# A minibinder on a coral LIM domain protein

The binder covered a surface built around a short, exposed strand, with nonpolar side chains beside it and charged patches at its edges. The target was a LIM zinc-binding domain-containing protein from Scleractinia, the stony corals, and the sequence may represent only one domain. All structures and outcomes here were computed, and none was tested experimentally.

Target: MSAFSLAEDKENDGEKVEEEKSKELKICAQCNKKIEGKFLLRALDQFWHEECLKCSYCNTQLSDLSFKFYIKGDQILCKRDYIRLFGATGICSRCLKIIPPLEMVMRAREHVYHLDCFACHVCRYRFCVGDRFYLYYNTIRCQDHYYGDRGYFYQTPFFW

Starting binder, 79 residues: QPPLPADDDPNRIGVYPLSGDPEDRREAYVAYVAYQEYRRRALRSGDPEAIARARAFRERLKAGEDPREIRAEILRALQ

In silico complex, binder last:
């Protein structure tokens, strides 16, 4: 069994649909009023106004996002805010401080780093995607500060 | 478009949110690559406003703001 809480909750999907002319009455699941517009949303086997299906945390309409959402108690949360609130944190391999779930990281081998922490130990050059980095004992080095006979050489793939 | 980093390649450098599925990672990665192109042009131009704008894009990406929004802004600015 996974210990990660993110896997406990069901990810839900919705879709925007065009209402057929004068067919059957459709009632918004949120406000309980008739949906009269040209477009409506379908989610959770129900119908919704576009403005009524929104994230409780950021108040953004789910139709303006990926339509992926989560239900937590009586709250509807967009995927990003669900991850922000309940996503896994990490530990930066350089500074040993917590990394929040949505923060961008530099991932190298099995380690993750704050973007500003993945830098040459000597000159603090911050690496870009595709750059080479080298390990010298337990420090990260750029090519200008690599001492080849005293450390381990690592190269990124040649995919760029 | 640049290739996406493979999750199972231990030597690949990737830039994406700590948490998220592969689609989230791809969106963040392509936004960061777009930012790097914008930054490169801004530095080459020497225009202080463009350089400041590049810094702002980076801070928003770093903080985990929606990469789709940021990428769209970057692509418009590159036109």
């Amino acid at each position: 069994m996974s210990a990660f809480s993110l896997a406990e909750d069901k990810e839900n999907d919705g879709e925007k649909v065009e209402e057929e002319k004068s067919k059957e009455l459709k009632i918004c699941a949120q406000c309980n009023k008739k949906i009269e517009g040209k477009f409506l949303l379908r989610a959770l086997d129900q119908f919704w106004h576009e403005e009524c299906l929104k994230c409780s945390y950021c108040n953004t309409q789910l139709s303006d996002l990926s339509f992926k959402f989560y239900i937590k108690g009586d709250q509807i949360l967009c995927k990003r805010d669900y991850i922000r609130l309940f996503g896994a944190t990490g530990i930066c391999s350089r500074c040993l401080k917590i990394i929040p779930p949505l923060e961008m990281v530099m991932r190298a081998r099995e380690h993750v780093y704050h973007l500003d922490c993945f830098a040459c130990h000597v000159c603090r050059y911050r690496f870009c995607v595709g750059d080479r980095f080298y390990l010298y004992y337990n420090t990260i080095r750029c090519q200008d500060h690599y001492y080849g006979d005293r450390g381990y050489f690592y190269q990124t793939p040649f995919f760029w | 478009q640049p290739p996406l980093p493979a999750d199972d390649d231990p030597n690949r450098i990737g830039v994406y949110p700590l948490s998220g599925d592969p689609e989230d990672r791809r969106e963040a990665y392509v936004a960061y690559v777009a930012y790097q192109e914008y930054r490169r042009r801004a530095l080459r131009s020497g225009d202080p406003e463009a350089i400041a704008r590049a810094r702002a894009f980076r801070e928003r990406l770093k903080a985990g703001e929606d990469p789709r929004e940021i990428r769209a802004e970057i692509l418009r600015a590159l036109q």

Binder residues 14–17 paired with the target's strand around M104–R107, and two binder helices lay alongside. Each round was compared with the reference, the best design up to then.

## The leading loop and the helices

Round 1 tried P10E/I13V. P10 had a backbone hydrogen bond to target R109, and I13 lay against target M106 and F133. The variant came out about level in the prediction and was not kept. In a shifted pose, E10 lost that bond while V13 formed backbone bonds to target G130 and D131, perhaps an even trade.

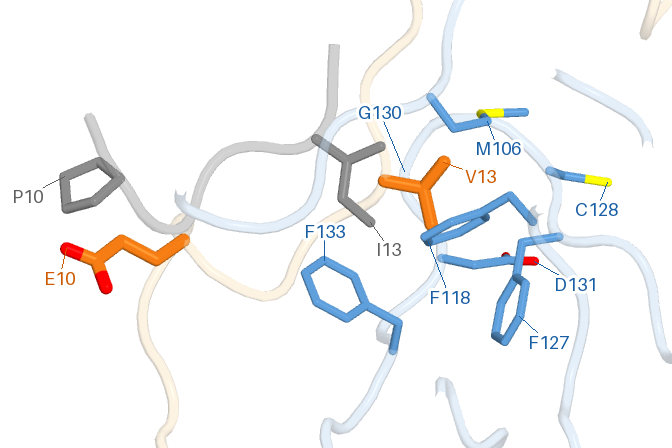
I13V and P10E near target M106, D131 and F133, with old side chains gray, new ones orange and target residues blue. Only one of the repeated predictions is pictured each time, with dashes for its possible hydrogen bonds; only those that persist from model to model count as bonds in the text.

Round 2 made L61P in the second helix, where leucine only grazed target M104. It came out far behind, with no reliable placement on the target. Proline lacks a backbone NH and probably disrupted the helix next to binder K62, which bonded to target M104 and D116.

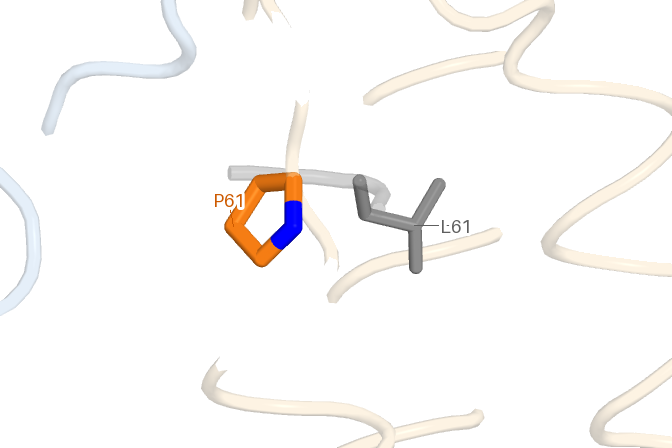
L61P, with no target residue near enough to draw.

Round 3 combined P10Q/N11F/Y29T/P67W. P10 and N11 hydrogen-bonded to target R109, Y29 brushed target V129 and F159, and P67 brushed target R80. The prediction put this variant behind. F11 settled among target M106, F118 and F133, but the pose moved and binder G14 and Y16 lost their strand-pairing bonds, which may have outweighed the new packing.

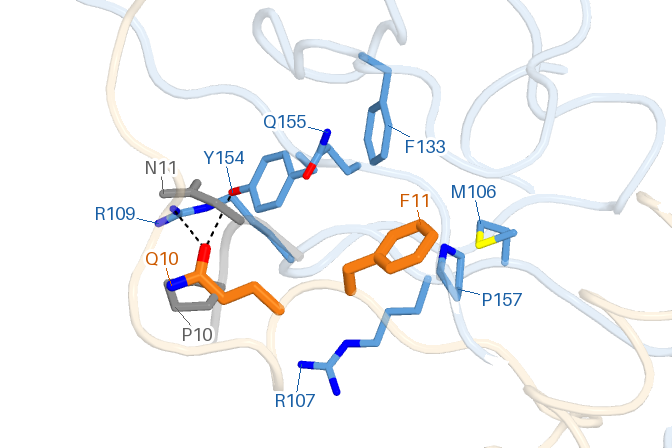
N11F and P10Q near target M106, R109, F133 and Y154.

In round 4, P10A/L61V replaced the proline bonded to target R109 and the leucine skimming target M104. The result was essentially a tie, and the reference stayed. A10 lost the bond and V61 remained marginal, suggesting that neither original side chain was essential.

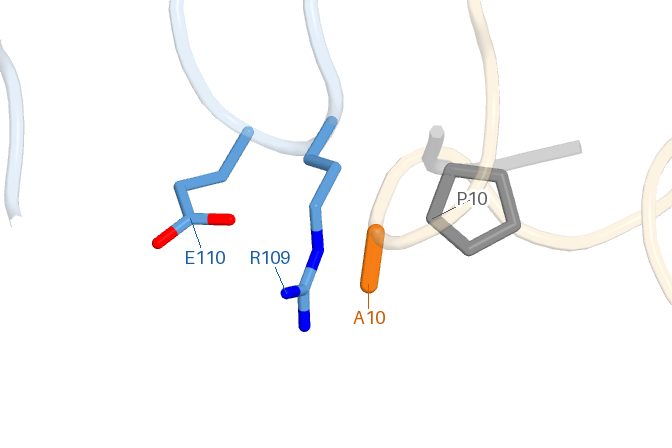
P10A beside target R109 and E110.

## The loop after the strand and the second helix

Round 5 tested D21E/P67D. D21 formed a salt bridge with target K79 while lying near the like-charged target E11, and P67 hardly reached target R80. The pair fell far behind and could not be placed with confidence, leaving no contacts to explain why.

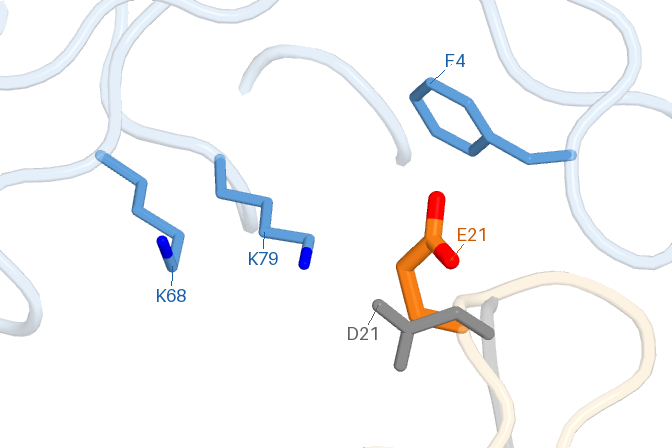
D21E near target F4, K68 and K79.

Round 6 introduced L18Q/E49R. L18 rested on target T89, G90, I99 and P101 and bonded to the backbone of target E103, whereas E49 had no consistent contact. This design came out ahead in the prediction and became the reference. Q18 added hydrogen bonds to the backbones of target T89 and P101, while R49 stayed clear. Exposed backbone plausibly suits an amide that can both pack and bond, though neither substitution was tested alone.

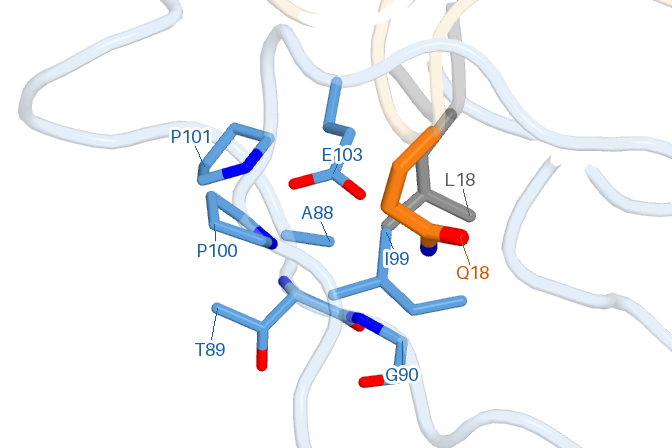
L18Q among target T89, G90, P101 and E103.

Round 7 made R58Y, replacing an arginine that formed a salt bridge with target D116 but sat close to target R126. The variant finished ahead and was carried forward. In a shifted pose, Y58 packed against target L115 and hydrogen-bonded to both D116 and R126. A neutral hydroxyl can serve either charge, so tyrosine probably removed repulsion while keeping a polar link.

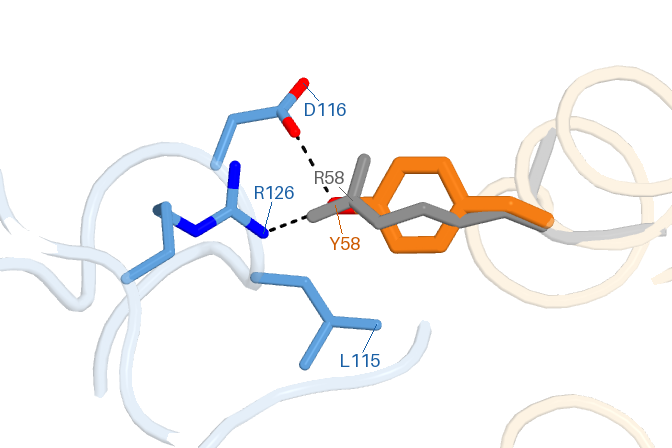
R58Y beside target L115, D116 and R126.

## The strand and its flanks

Round 8 brought P2V/P5E/I13L/P17D. P2 and P5 had no lasting contacts, I13 touched target A108, F133, Y154 and P157, and P17 lay on target M104. The prediction left the variant far behind. It adopted a different pose, with L13 on target M104 and M106 and D17 almost out of contact. Putting a charge at a nonpolar contact may have contributed.

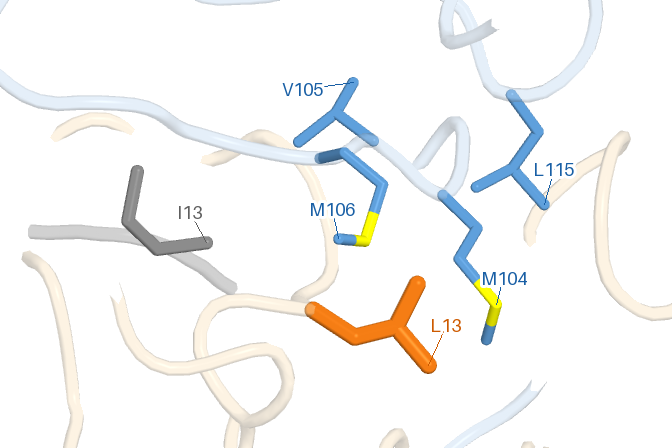
I13L near target M104, M106 and L115.

Round 9 tried Q18N/K62R. Q18 bonded to the backbones of target T89, P101 and E103; K62 bonded to the backbone of target M104, packed on L115 and paired with D116. These conservative substitutions came out far behind. R62 kept those partners and added a salt bridge to target E103, while the shorter N18 left target T89 and G90 for I99 and V105. Lost reach was a possible cause, but arginine's part could not be separated.

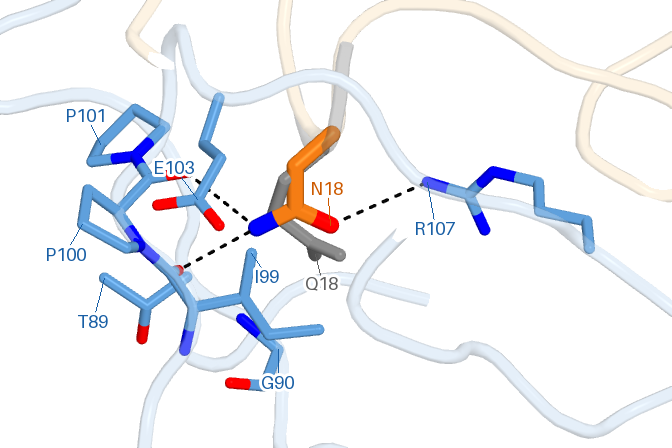
Q18N near target T89, I99, P100 and P101.

Round 10 combined N11D/I13E/V15Y/R71K. N11 hydrogen-bonded to target R109, I13 packed on target A108 and F133 among others, V15 touched target M106, and R71 had no stable partner. The combination moved ahead in the prediction and took over as the reference. Y15 spread across target M106, L115, F118, V129 and T156, and binder Y16, R25 and R26 gained packing on target W160. D11 and E13 touched less than their predecessors and K71 stayed away, making the ring's wider coverage the likeliest, though unproven, explanation.

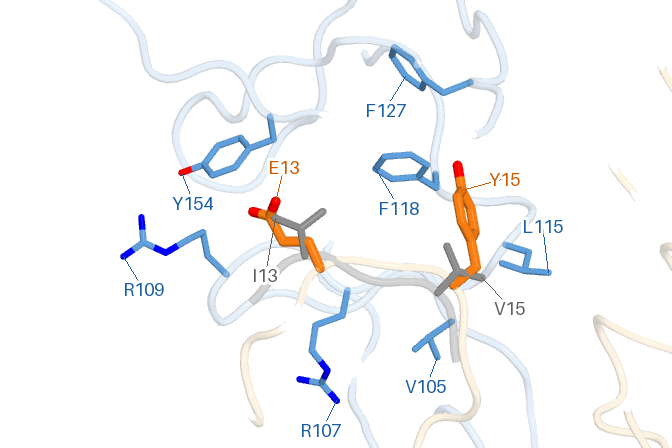
V15Y and I13E near target R107, R109, L115 and F118.

Round 11 made G14S, where glycine bonded to the backbone of target R107. The variant landed far behind. S14 lost that bond, and its binder neighbours E13, Y15 and Y16 lost contact with target A108, F118 and W160, respectively. Even a small side chain seemed to disturb the strand's close fit.

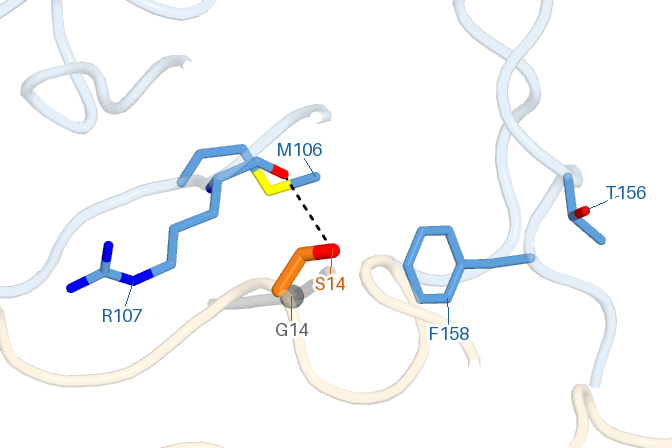
G14S near target M106, R107, T156 and F158.

## The N-terminal tail

Round 12 tested L4A/D7N. L4 leaned on target P157, and D7 just reached target W160. The prediction was about unchanged, so the reference was retained. A4 lost its contact and N7 remained peripheral, while binder Q1 met target Y152 and F153. The tail appeared able to swap contacts at little cost.

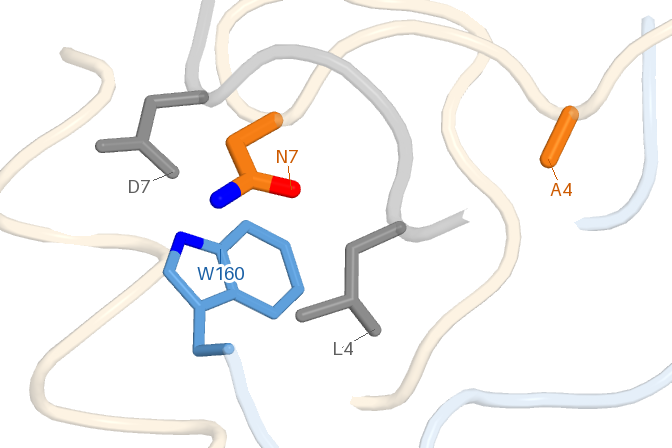
L4A and D7N, with target W160.

## The strand and the surrounding helices

Round 13 tried R12F/E13V/Y15F/Y58Q. R12 packed on target W160, E13 on target A108 and Y15 on the patch around target F118, while Y58 linked target D116 and R126. This set came out far behind. V13 gained nonpolar contacts, but F12 and Q58 scarcely engaged, F15 missed target V129, and binder Y16, R25 and R26 left target W160. Several losses probably added up.

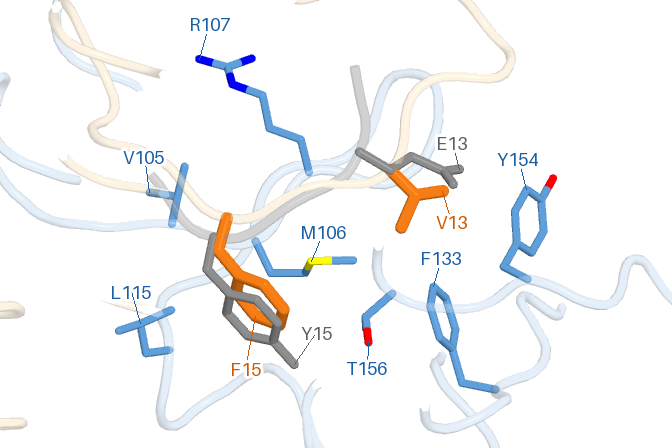
Y15F and E13V near target M106, L115, F133 and T156.

Round 14 made D11N/E13D/Y16W/D21E. D11 grazed target R107 and R109, E13 touched target A108, Y16 bonded to target V105 and R107, and D21 paired with target K79. The variant trailed far behind, with no dependable pose. It shared D21E with round 5, which cast suspicion on the longer acid without isolating it.

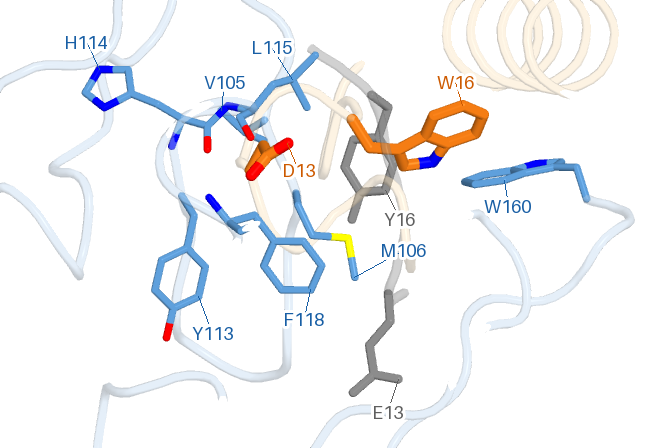
Y16W and E13D near target V105, M106 and W160.

Round 15 placed R26F/Q36M in the first helix, where R26 packed on target W160 and Q36 on target C128 and V129. The prediction put it far behind. M36 kept the same partners, but F26 found none, and binder Y16 and R25 also lost target W160. Loosened packing around that tryptophan may have been responsible.

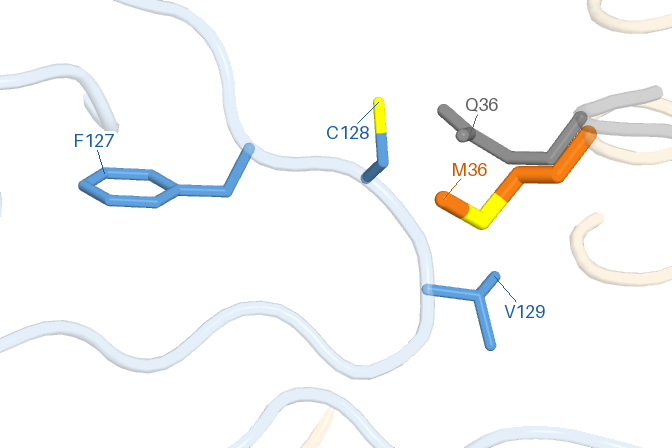
Q36M beside target F127, C128 and V129.

Round 16 made Y15L alone, replacing the ring that spanned target M106, L115, F118, V129 and T156. Leucine came out behind. It kept only L115 of those partners, adding target M104 and F159, and binder Q18 lost its backbone bond to target P101. The patch seemed to need more than a nonpolar side chain, favoring the ring's breadth.

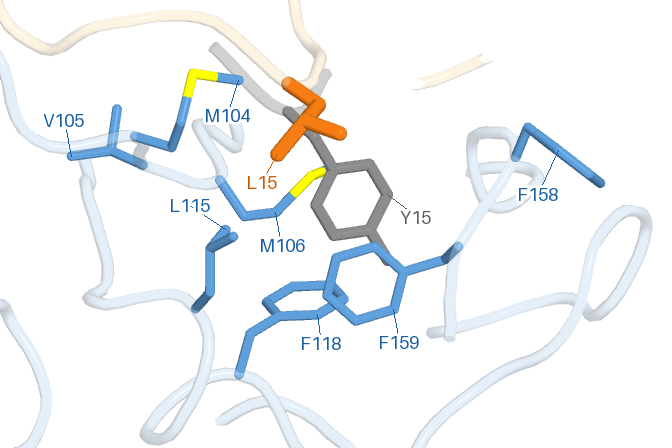
Y15L among target M104, L115, F118 and F159.

Round 17 combined G14L/Y15D/P17A/G20T. G14 bonded to target R107, Y15 covered the patch around target F118, P17 rested on target L102 and M104, and G20 brushed target F4 and I83. The variant ended far behind, without a credible pose. Crowding at position 14 and a charge facing the nonpolar patch were both plausible causes.

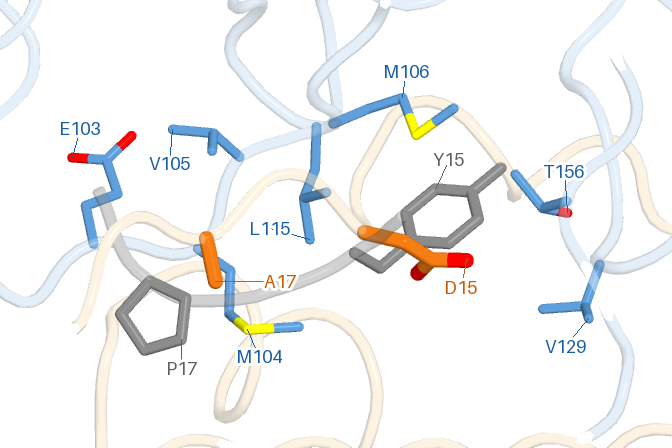
Y15D and P17A near target M104, M106, L115 and V129.

## What the target's surface favored

The best design was the reference from round 10, carrying N11D/I13E/V15Y/L18Q/E49R/R58Y/R71K. It came out far ahead of the start, with a confidently predicted interface.

Final binder: QPPLPADDDPDREGYYPQSGDPEDRREAYVAYVAYQEYRRRALRSGDPRAIARARAFYERLKAGEDPREIKAEILRALQ

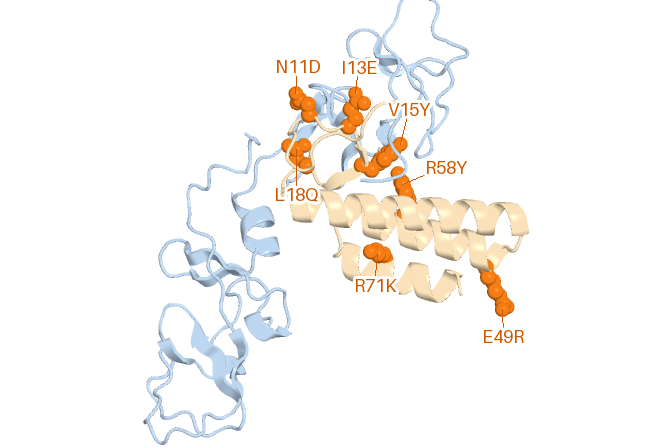
The final complex, with the target pale blue, the binder pale orange and substituted side chains as orange spheres.

The predictions favored intact backbone pairing with target V105 and R107, through binder Y16 and a glycine at 14. Position 15 did best with tyrosine, broad enough to cover the patch around target M106, L115 and F118. Glutamine at 18, introduced with a second substitution, reached the backbone of target T89. Tyrosine at 58 suited the mixed charges of target D116 and R126 better than arginine.

The leading designs also kept binder K62 against target D116, D21 and D24 against target K79, and Y16, R25 and R26 around target W160, although these contacts were not tested singly. Binder positions 4, 7 and 10 appeared tolerant. The predictions argued against a side chain at 14, leucine at 15 and proline at 61, and, less certainly, against shortening Q18, lengthening D21 or gaining packing at the expense of the strand pairing.